# Tuning a minibinder against an Actinomycetes histidine kinase

The target is a histidine kinase from Actinomycetes.

Target sequence: MDRVAVGRVFIVDDSEPFRAVARALLESGGYQVVGDAGTGAEALAGVPEAGPDVVLLDIALPDMDGFSVCRALRRTAPDATVVFCSVRDAEHYGDAVERSSAAGFLPKSTLSAAALALIVARRAERR

Starting minibinder: SEKKRRALLRALEILAPYLLPEEKPIHERYKAMLREYEPFTPAEEQALLAFLQKVVARHKYARQ

Modelled complex:
Amino acid sequence: MDRVAVGRVFIVDDSEPFRAVARALLESGGYQVVGDAGTGAEALAGVPEAGPDVVLLDIALPDMDGFSVCRALRRTAPDATVVFCSVRDAEHYGDAVERSSAAGFLPKSTLSAAALALIVARRAERR
Amino acid sequence: SEKKRRALLRALEILAPYLLPEEKPIHERYKAMLREYEPFTPAEEQALLAFLQKVVARHKYARQ
């Protein structure tokens, strides 16, 4: 029970270097990265097909903001847990993260499989 | 695992253009260790992950 089989993750970020590093960080911690996207539009098309447990979602995307992507995913992939990421701290966004349906927020500088798992676990406890 | 090794090696390859000069020796060392299947201690693995994260964070911030 305590050896968590971590879930399936979809990465949304416009930086190929970041997507590659995020994949390495998450798969080193046991996640399976099942897809990625460089834009909000690509994420909206790809996430429902990939069926991830978790979407790691950049707030700043070239075509839409991550909050808009999160709202749309609530309709098309309601079982996916969304966790935002950003180069900025959560305080930069005021209460927008908390008003969203996302499970939480991670600064890109602190992304790790353990940090992501903690956010996901806290969401599951509230259910 | 082989999936983890491939992901680490791919990340190192993608980050090569963004290295500072003083980072090149350790970057080549990490690539060599992965290509030769050298085992990483837990501390060495943490160092590699921290290195990847540092380089990518610097690149992302510099674009602003």

All structures and binding effects here are predictions, and experiments might show something different.

## 1. Q53E

Substituting Q53E in the binder's third helix brings a large predicted loss. Q53 hydrogen-bonds to the backbone of target loop residues S109 and L111, whereas E53 only grazes the target's V21 and S109. Glutamate has nearly the shape of glutamine, but it cannot donate hydrogen bonds, and its charge probably sits badly beside backbone carbonyls. A new salt bridge from binder R63 to target D14 does not make up the difference, so Q53 stays.

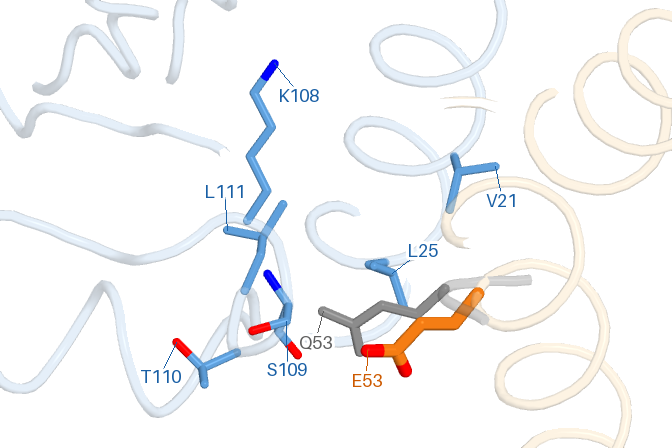
Q53E, with the old side chain in gray, the new one in orange, and target residues including V21, S109 and L111 in blue. Dashes in these pictures mark polar contacts in a single prediction; the text counts only contacts that most of the models share.

## 2. Y61F

Y61F, farther along helix 3, scores level with the baseline, the best design so far. Tyrosine rests against target V87, and phenylalanine keeps that contact while also reaching K108 and S109. Neither the hydroxyl nor the added contacts appear to matter much, and the substitution is dropped.

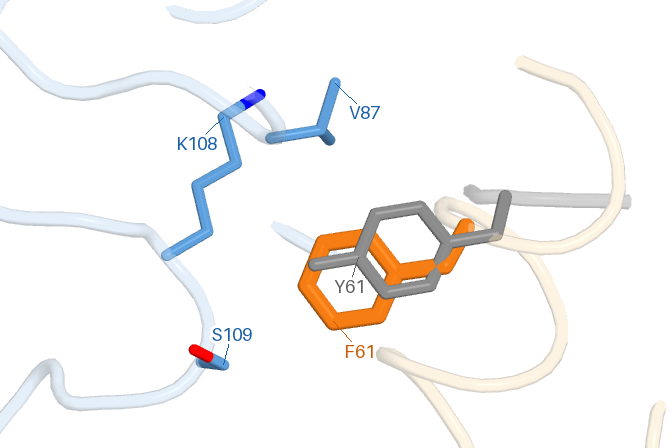
Y61F beside target V87, K108 and S109.

## 3. A11V

With A11V in helix 1, the design is a far poorer predicted binder. A11 nestles against A20 and V21 on a target helix. The variant cannot be placed reliably on the target, so its contacts are unknown, but a branched side chain plausibly has no room where the helices meet so closely. Alanine remains.

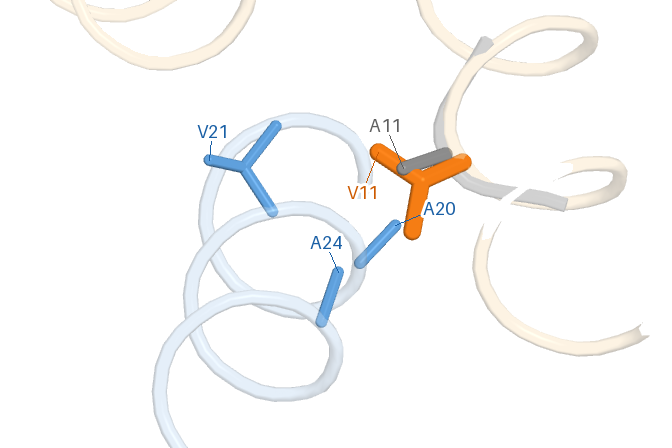
A11V laid onto the earlier design's pose, with target A20, V21 and A24.

## 4. L8Q

L8Q, also in helix 1, gives a predicted gain. Leucine only skims target A24 and S28, while glutamine forms a hydrogen bond with S28. The likely benefit is that an underused hydrophobic side chain gives way to a polar one suited to the nearby serine. This variant becomes the baseline.

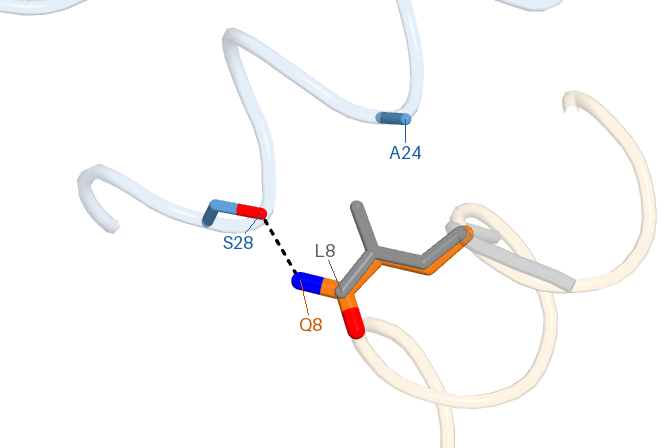
L8Q next to target A24 and S28.

## 5. K4R/R63I

The pair K4R/R63I is predicted to be tolerated, with no net change. In helix 1, R4 keeps lysine's contact with target S28 and adds a hydrogen bond to its backbone. In helix 3, I63 gives up the salt bridge that R63 makes with target D14 in this baseline and finds no steady partner. The effects may cancel, or both may be small. Neither substitution is kept.

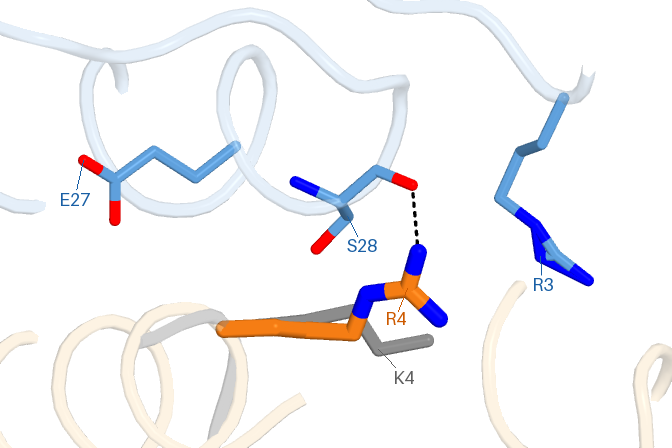
K4R near target R3, E27 and S28.

## 6. Q53H

Q53H scores below the baseline. Q53 now hydrogen-bonds to the backbone of target K108 as well as S109 and L111. Histidine retains the K108 bond and leans on S109, but loses the other bonds. Its rigid ring seems less able than a flexible amide to match this loop, and glutamine is retained.

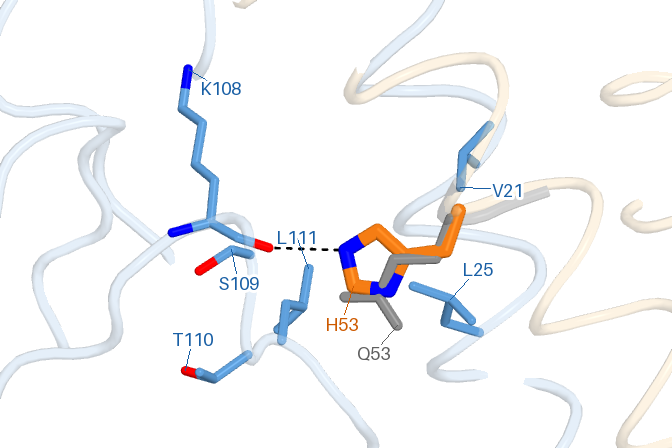
Q53H with target V21, L25 and the K108 to L111 stretch.

## 7. L49M

L49M, in helix 3, is predicted to be strongly damaging. Leucine lies against target L25 and S28, but methionine holds only L25, and the hydrogen bond from binder Q8 to S28 disappears too. Both side chains are hydrophobic, so shape is the likely issue: branched leucine may seat this end of the interface so that Q8 can reach its partner. L49 stays.

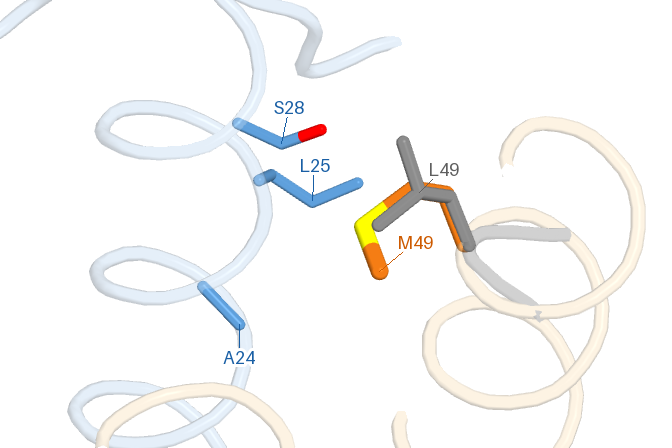
L49M facing target A24, L25 and S28.

## 8. I14T

The helix 1 substitution I14T makes a poorer predicted binder. Isoleucine spans target E16, P17 and A20, while threonine reaches only A20. Being smaller and more polar, threonine probably covers less of the nonpolar surface at the start of the target helix. The baseline keeps I14.

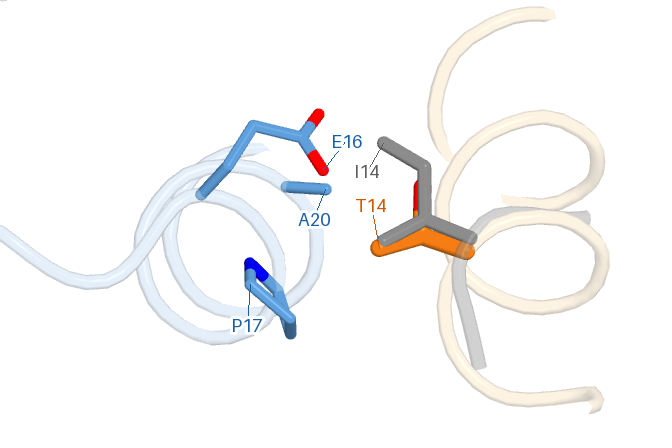
I14T alongside target E16, P17 and A20.

## 9. Q53A

For Q53A, the result is a predicted loss. Alanine gives up the hydrogen bonds to the backbone of target K108, S109 and L111, leaving only a faint contact with V21. Glutamate, histidine and alanine all disrupt that bonding and all fall short, which suggests that the amide anchors the binder to the loop. Q53 is kept.

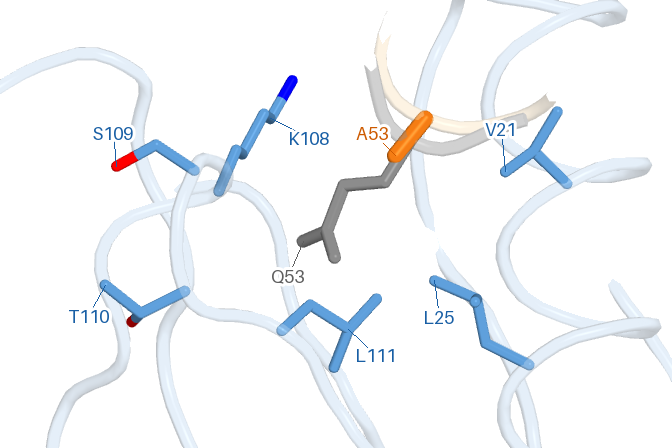
Q53A amid target V21, L25, K108, S109, T110 and L111.

## 10. E45S

E45S, in helix 3, scores below the baseline and is set aside. Glutamate only brushes target S28, and serine has no lasting contact, so the contacts do not explain the loss. Serine's weaker tendency to form a helix is one possible cause.

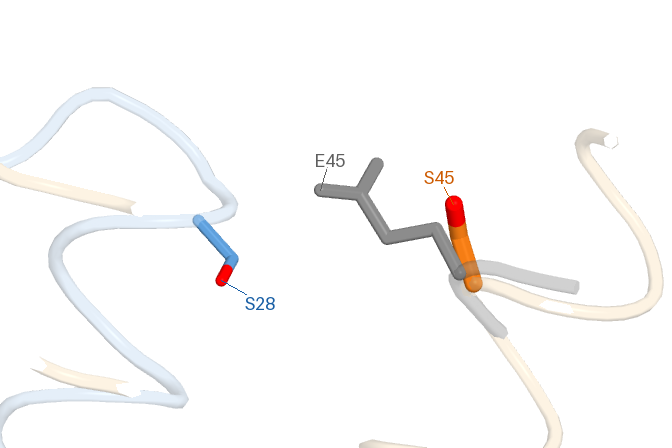
E45S and target S28.

## 11. L15F/R63L

Combining L15F/R63L produces a large predicted loss. In the baseline, L15 in helix 1 meets target V21, and R63 pairs with target D14. The variant has no dependable bound arrangement to inspect. A bulky ring may crowd V21, and removing the positive charge rules out the salt bridge, but the effects cannot be separated. Both substitutions are discarded.

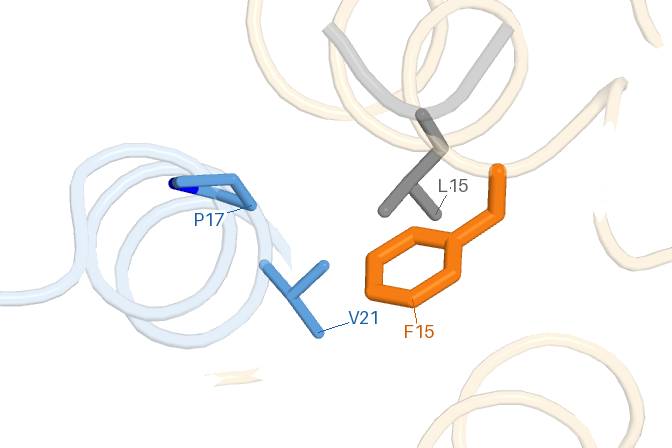
L15F with target P17 and V21.

## 12. A57M

A57M, in helix 3, is predicted to be advantageous. Alanine makes no consistent contact with the target, whereas methionine settles against K108 and S109. Its long, flexible side chain appears to fill unused space beside the loop that binder Q53 already holds. M57 joins Q8 in the baseline.

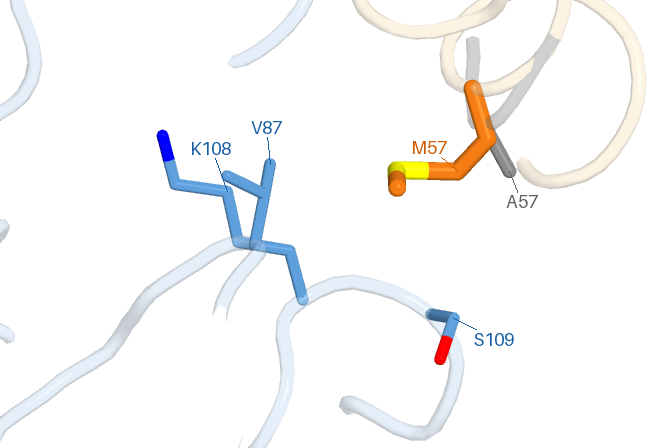
A57M near target V87, K108 and S109.

## 13. K60E/Y61A

The K60E/Y61A variant is a better predicted binder. K60 forms salt bridges with target D13 and D14 in the starting design, but in the current baseline it merely grazes S15. E60 hydrogen-bonds to S15 and forms a salt bridge with target K108, although it sits near the like charge of D13. A61 loses tyrosine's contact with target V87. Nearby, binder H59 comes to rest on target P17, and binder R63 regains its salt bridge with D14.

The new polar contacts offer a plausible explanation, but removing the tyrosine ring could also let helix 3 settle differently. Neither substitution is tested alone, so the credit goes to the pair, and both are carried forward.

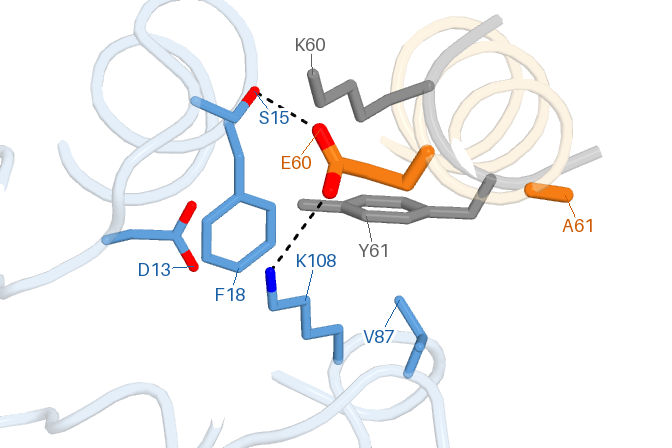
K60E/Y61A with target D13, S15, F18, V87 and K108.

## 14. Q64L

Q64L, at the binder's C-terminus, brings neither a predicted gain nor a loss. Glutamine touches target V87, and leucine extends that contact to R88. Chain ends are often mobile, which may be why the extra packing counts for little. Q64 remains.

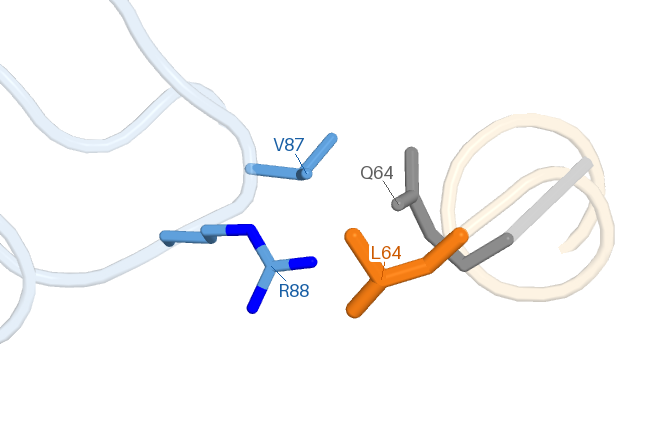
Q64L beside target V87 and R88.

## 15. L20R/K24E

L20R/K24E scores about the same as the baseline. Binder position 20 lies in a loop and position 24 in helix 2, and neither engages the target before or after. That is consistent with their tolerating new charges. The pair is not adopted.

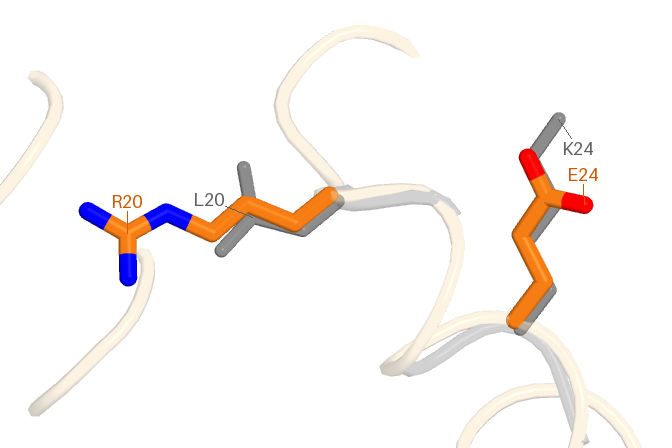
L20R/K24E, with no target residue close enough to be drawn.

## 16. E45L

E45L is predicted to be neutral, and the baseline stands. Leucine loses glutamate's light touch on target S28, while binder K4 picks up a contact with target E27. Since serine loses the same touch and scores lower, S28 is unlikely to be what matters here. Glutamate and leucine both favor helices more than serine does, which could account for both results.

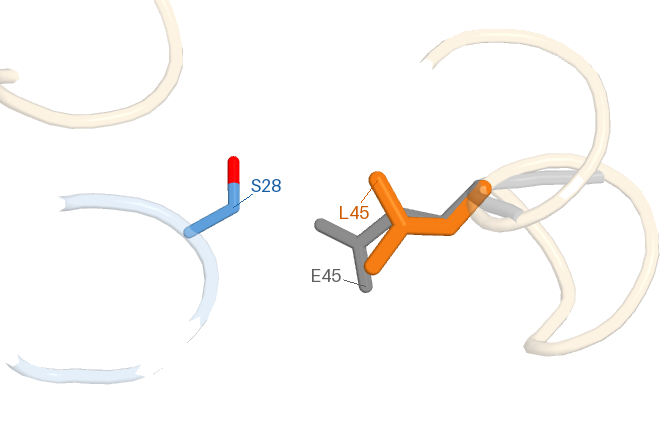
E45L shown with target S28.

## What the predictions favor

The best design carries L8Q/A57M/K60E/Y61A. It is a far better predicted binder than the start, and its interface is modelled with confidence.

Final sequence: SEKKRRAQLRALEILAPYLLPEEKPIHERYKAMLREYEPFTPAEEQALLAFLQKVVMRHEAARQ

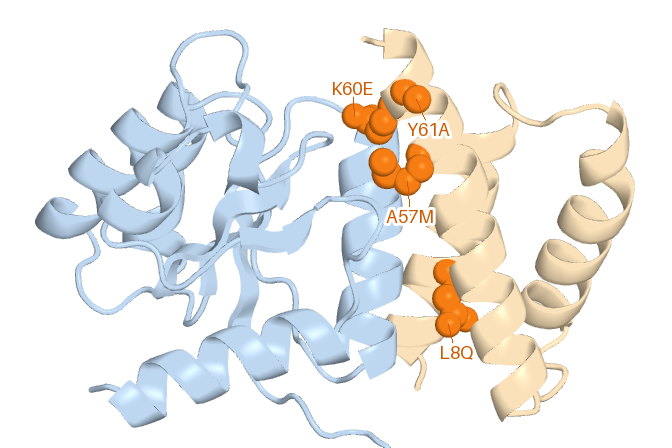
The whole final complex, with the target in pale blue, the binder in pale orange, and side chains that differ from the start as orange spheres.

Along the target helix from E16 to S28, the predictions favor a closely fitted hydrophobic face. The binder supplies it with A7, A11, I14 and L15 in helix 1, Y18 in the following loop, and L49, L52 and V56 in helix 3, though several of these are never varied. Position 11 appears to need a very small side chain, while 14 and 49 do best with the branched hydrocarbons of isoleucine and leucine. At the edge, glutamine at 8 offers target S28 a hydrogen bond.

Against the target's loops, the favored binder residues are glutamine at 53 for the backbone of K108, S109 and L111, and a long nonpolar side chain at 57. Glutamate at 60, facing target S15 and K108, is favored together with alanine at 61.

The predictions argue against added bulk at binder position 11, a smaller polar residue at 14, serine at 45, methionine at 49, replacing Q53, and the L15F/R63L combination. Extra contact alone, as with F61 or L64, brings no predicted benefit, while at the heart of this interface even a conservative substitution can be costly.